Interviewer: The target is ribosomal protein S18-alanine N-acetyltransferase from Thalassospira: MTPPNPSDGSSDSDAPNIEVVPLTPAFASVASALHAKGFDDAWDSDAIIRLLDVPGAFGILAYRPGDTSKNAEDQPLGFVLVQAVLDEAEINTITVAPDARRMGVGRALLKAVEERLQQADVNRILLEVAVDNDAAIALYQQHGFAEVGRRKGYYARQGGDKIDALVLERLL

The starting minibinder is: SEERKEFLKKLKEKLEEFIEENKNDPQKLSREVKDLYIKAVSGEEIDFEGVIGKVPSQNEELFKILDEAFEKVMKLIQ

Predicted structure:
Amino acid sequence: MTPPNPSDGSSDSDAPNIEVVPLTPAFASVASALHAKGFDDAWDSDAIIRLLDVPGAFGILAYRPGDTSKNAEDQPLGFVLVQAVLDEAEINTITVAPDARRMGVGRALLKAVEERLQQADVNRILLEVAVDNDAAIALYQQHGFAEVGRRKGYYARQGGDKIDALVLERLL
Amino acid sequence: SEERKEFLKKLKEKLEEFIEENKNDPQKLSREVKDLYIKAVSGEEIDFEGVIGKVPSQNEELFKILDEAFEKVMKLIQ
């Protein structure tokens, strides 16, 4: 069980080592594999490449660096795809591998997006999220996103059911 | 298929109308075209302004339609 000591004064000695890099087309198969872990209708490598080619699009990949002394390879942890047009950006997807959840990967990805967008003079971020995706909603609200709208029947589910999306916004 | 071709023809026409009707709001246009890209890569059903249909994921004709639409939107921004 985790010791009671709070994170105040903490260092990265006990934290996961999470690094971020641009998600280039060279990493599309890695992103596709991460996406497939969480979705039945996962995006393949060509879909990832196509989305990265949309004007204003960029991606960020999170990984845990390997450790040669332990013969450990770099481990992909998650990724995010974003499209920025004028002063507004939209998060197209944020995907964290199931075995990397609760490690702060989503927070690291959102921080990297924010830093990139501030350098580009983007001042607001938008996204849609299924109303039943409680974990994603909690992540976004913890990072300053607030509900600004709702799109009825935006997502299709198995069996033909539809589910609403919340529209969340963060001002930068 | 002929149903697919008719859907794509109607979608292209409706999208061109939508862009013209909303040319003063390029961020709205960008969001709607982006939503269509997401559905195109996923192979999900599209319902755009009452034009309803579905194509397999990664349909090249659909991507051509969306690329042309987005080029028009980007010119409105410049």

Designer: Every structure and every shift in binding here is predicted by a computational model, not measured.

Interviewer: What comes of changing the binder's F to S at position 63 and F to W at position 70?

Designer: The modelled interaction gets weaker. Originally F63 rests on target R50, and F70 on target V54 and P55. The variant cannot be placed reliably, and either change could be responsible.

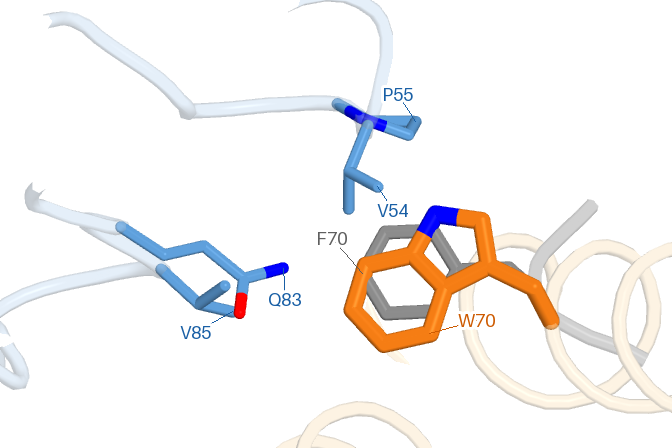
F to W at position 70 near target V54 and P55, with the old side chain gray, the new orange and target residues blue. Dashes in these pictures mark polar contacts in a single prediction; the text follows the consensus of the predictions, so the two can differ.

Interviewer: And P to Y at position 26 with S to T at position 30?

Designer: The modelled interface holds about level, so the start remains the incumbent. Y26 meets target L86 more fully than proline, but T30 only grazes target V85, perhaps an even trade.

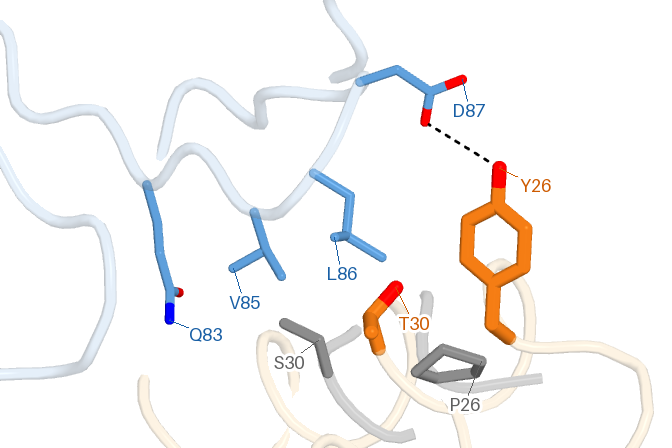
P to Y at position 26 and S to T at position 30, near target V85 and L86.

Interviewer: S to V at position 42 with F to E at position 63?

Designer: This underperforms in silico, with no dependable placement. Valine lacks the hydroxyl that hydrogen-bonds to target W43, and glutamate removes the ring lying on target R50.

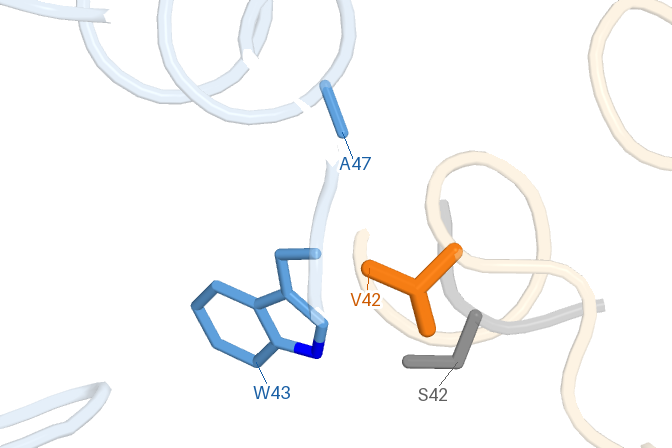
S to V at position 42, near target W43 and A47.

Interviewer: What about K to S at position 34 and I to Y at position 77?

Designer: The modelled interface deteriorates. S34 hydrogen-bonds to target Q83 but forfeits lysine's salt bridge with target E90. Y77 keeps target L86 and loses V85.

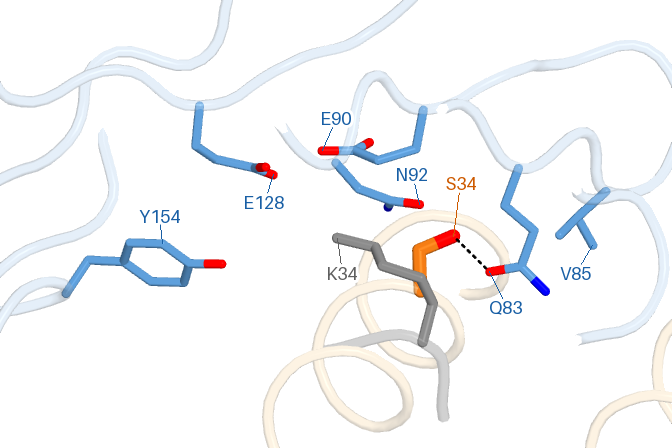
K to S at position 34, near target Q83 and E90.

Interviewer: D to H at position 35?

Designer: The modelled interaction gets stronger, making this the incumbent. The aspartate, on helix 2, pairs with target R151 but sits near the target's acidic E90 and E128. Histidine hydrogen-bonds to E90 and keeps the bond to target Y154. Relief of repulsion probably outweighs the lost salt bridge.

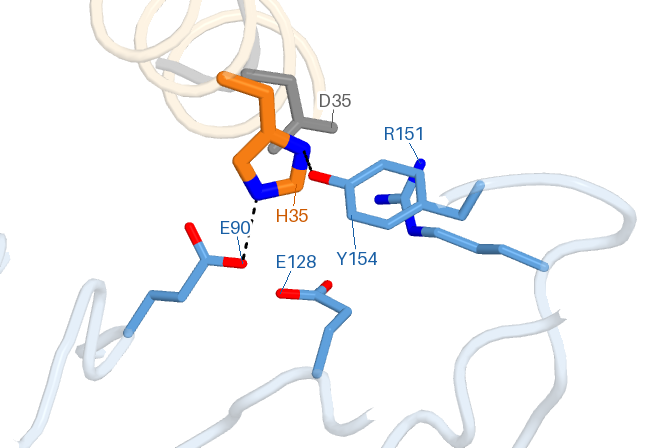
D to H at position 35, near target E90, E128, R151 and Y154.

Interviewer: H to K at position 35, plus Q to S at position 58?

Designer: That is less likely to bind, by the model. K35 pairs with target E128 but brings positive charge near target R151, so this mixed patch may suit neither full charge. In the binder's loop, S58 lets go of target D44 and D46.

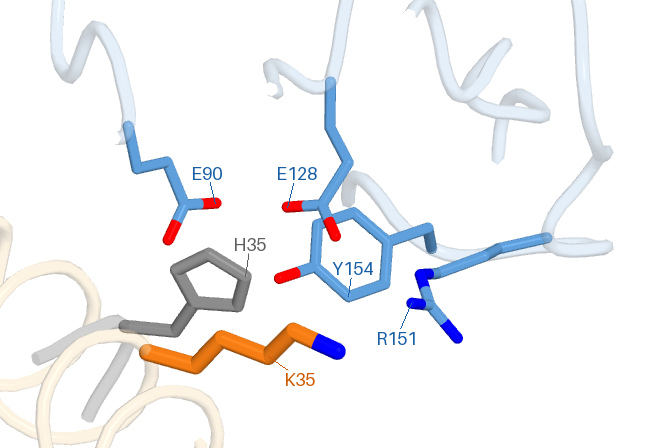
H to K at position 35, near target E128 and R151.

Interviewer: How does S to N at position 30 fare?

Designer: About the same in silico, so it is not kept. Both side chains hydrogen-bond to target Q83 and lean on target V85.

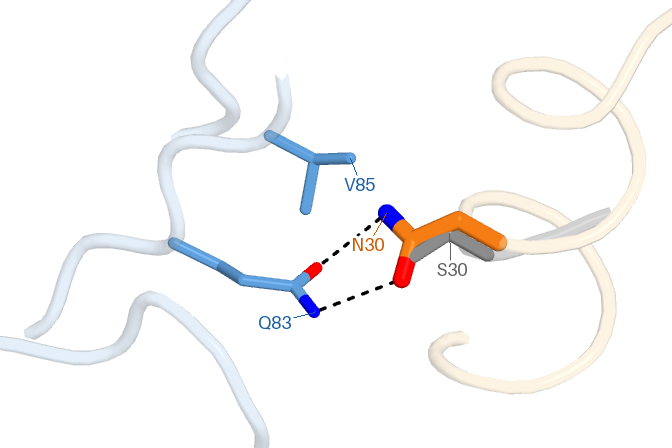
S to N at position 30, near target Q83 and V85.

Interviewer: Y to H at position 37 with E to S at position 45?

Designer: The modelled interaction weakens. The smaller H37 retains target V54 but loses R50, while the loop change gives up only a faint touch on target K162. Lost packing is a plausible cause.

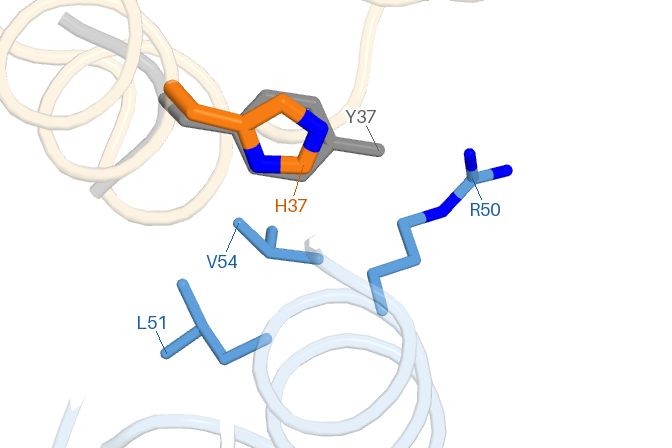
Y to H at position 37, near target R50 and V54.

Interviewer: E to M at position 32 and K to R at position 34?

Designer: The modelled interface deteriorates sharply. M32 loses a salt bridge to target R151. R34 gains bridges to target E88 and E90, but abandons lysine's contacts with target V54 and N92.

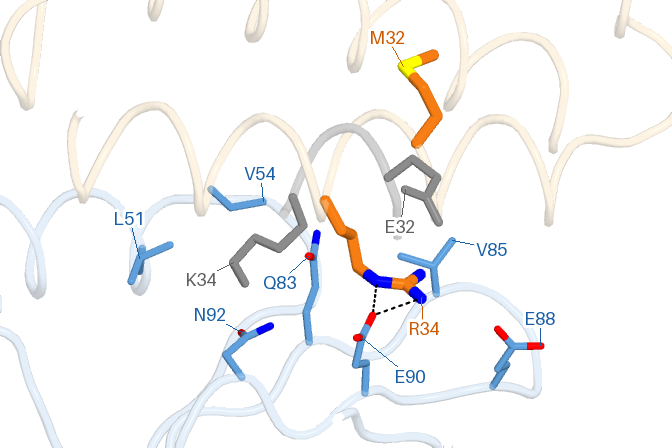
E to M at position 32 and K to R at position 34, with target V54, E88, E90 and N92.

Interviewer: And K to R at position 34 with E to L at position 49?

Designer: It underperforms in silico. Binder position 49 makes no lasting target contact either way, which casts suspicion on R34. It hydrogen-bonds to target Q83 but again leaves V54 and N92.

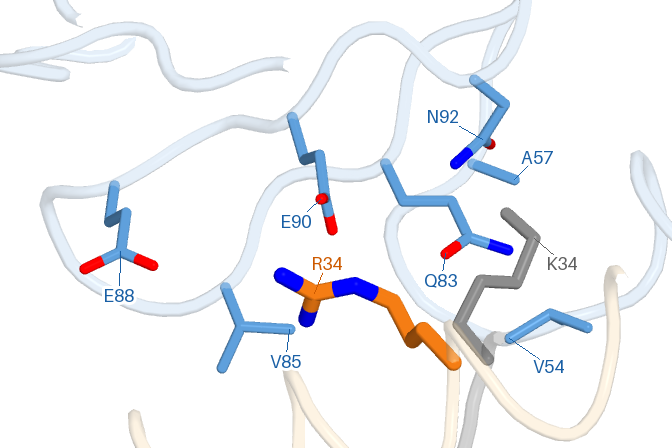
K to R at position 34, near target V54, Q83 and N92.

Interviewer: What does S to N at position 42 do?

Designer: Binding becomes less likely, by the model. Both residues hydrogen-bond to target W43, so that contact doesn't explain the decline.

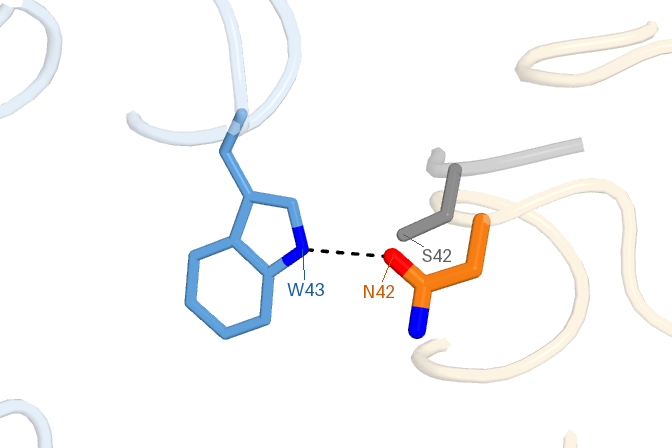
S to N at position 42, beside target W43.

Interviewer: I to T at position 38?

Designer: The modelled interaction gets much weaker, and the binder's placement becomes uncertain. I38 nestles against target W43 and N92. Smaller, more polar threonine probably cannot supply that nonpolar surface.

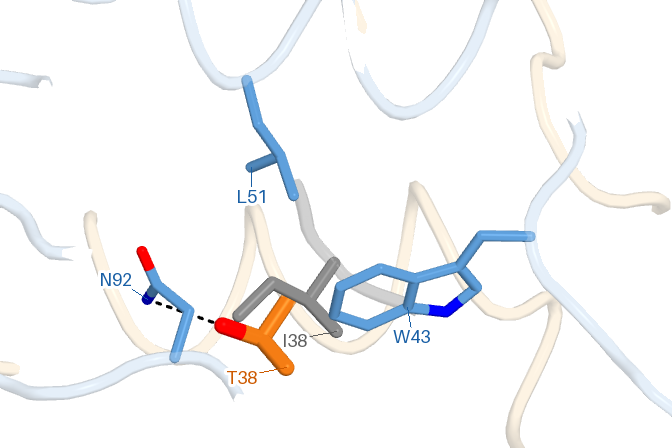
I to T at position 38, near target W43, L51 and N92.

Interviewer: R to K at position 31 with S to A at position 42?

Designer: This underperforms badly in silico, yielding no trustworthy arrangement. R31 pairs with target E88 and lies along target E90 and L126, which lysine may not reproduce. Alanine cannot keep serine's hydrogen bond to target W43. Their effects can't be separated.

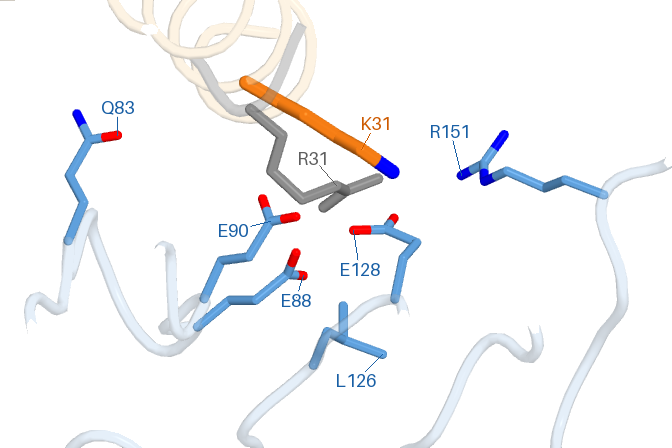
R to K at position 31, near target E88, E90 and L126.

Interviewer: On helix 3, M to F at position 74 and I to S at position 77?

Designer: The modelled interface deteriorates. F74 still meets target P55, but S77 hardly reaches target V85 and L86, likely leaving that hydrophobic patch less covered than isoleucine does.

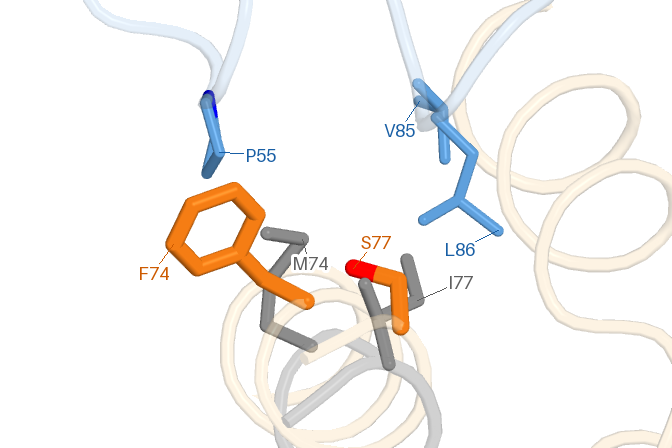
M to F at position 74 and I to S at position 77, near target P55, V85 and L86.

Interviewer: K to R at position 34 with I to M at position 77?

Designer: By the model, it is less likely to bind. R34 pairs with target E90 but loses V54 and N92, while M77 keeps target V85 and loses L86. Arginine at 34 looks unsuitable, though it never appears alone.

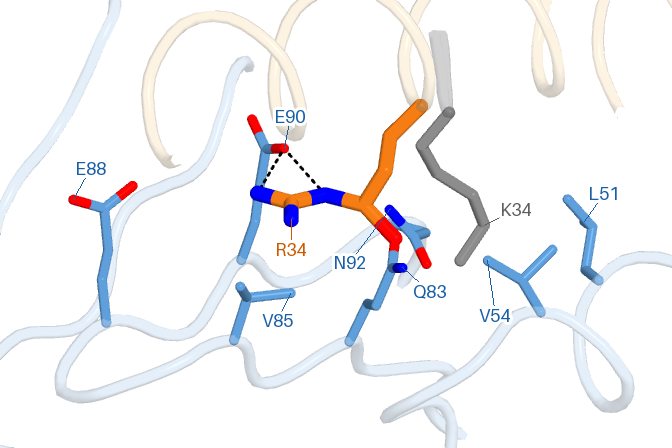
K to R at position 34, near target V54, E90 and N92.

Interviewer: S to N at position 30 with K to M at position 34?

Designer: The modelled interface improves, and both changes enter the incumbent. N30 keeps serine's contacts. M34 fits against target V54, Q83 and N92 as lysine does, without the charge or the hydrogen bond to N92. Since N30 alone is neutral, methionine probably drives the gain, perhaps by suiting a partly nonpolar site.

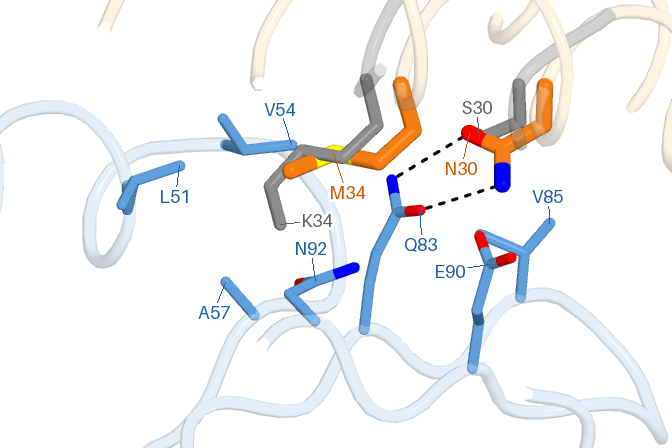
S to N at position 30 and K to M at position 34, near target V54, Q83, V85 and N92.

Interviewer: Q to R at position 27 and L to I at position 36?

Designer: The variant outperforms the incumbent in silico and replaces it. R27 stays against target L86 and E88 and turns a hydrogen bond with target D87 into a salt bridge. That is the likelier cause, since binder position 36 has no consistent target contact before or after.

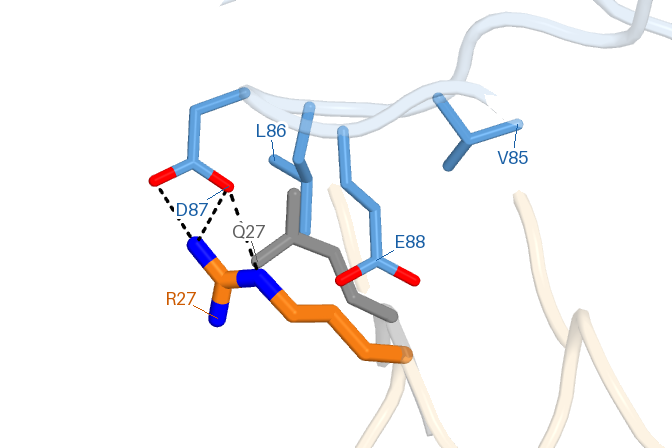
Q to R at position 27, near target L86, D87 and E88.

Interviewer: V to A at position 41 with E to Q at position 60?

Designer: The modelled interaction gets far weaker. V41 sits snugly against target W43, R50 and L51, whereas alanine only skims that surface. Q60 also loses a salt bridge to target R50, so both may contribute.

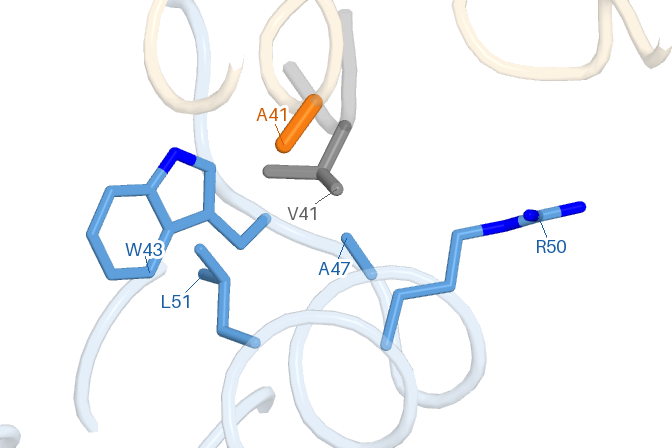
V to A at position 41, near target W43, R50 and L51.

Interviewer: Which design comes out best overall?

Designer: The one carrying R27, N30, M34, H35 and I36. It far outperforms the start in silico, with a confidently predicted interface: SEERKEFLKKLKEKLEEFIEENKNDPRKLNREVMHIYIKAVSGEEIDFEGVIGKVPSQNEELFKILDEAFEKVMKLIQ

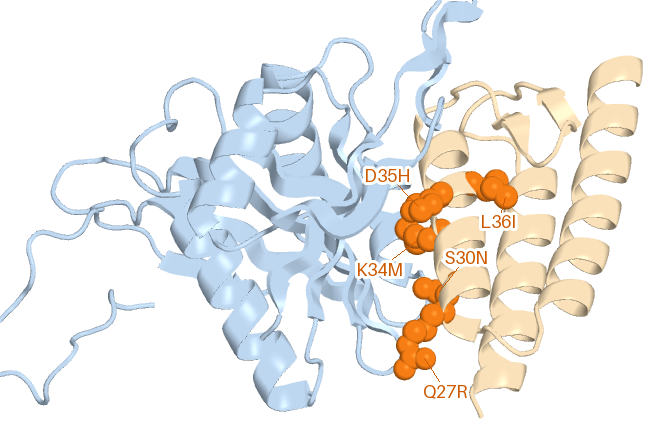
The final complex, with the target pale blue, the binder pale orange and side chains that differ from the start as orange spheres.

Interviewer: What does this target want from a binder?

Designer: The predictions favor a nonpolar core on helix 2, with I38 and V41 against target W43, and M34 and aromatic Y37 against target V54. On helix 3, hydrophobic F70, M74 and I77 cover the target's V54, P55, V85 and L86, while F63 rests on target R50.

Around that core, they favor matched charges: binder R27 and R31 opposite target D87 and E88, and binder E32 and E60 opposite target R151 and R50. Histidine suits position 35, between target E90 and E128, and small, polar serine suits position 42 beside target W43.

Single changes argue against aspartate at 35, threonine at 38 and asparagine at 42. Paired changes warn, less certainly, against arginine at 34, lysine at 35 and smaller side chains at 37, 41, 63 or 77.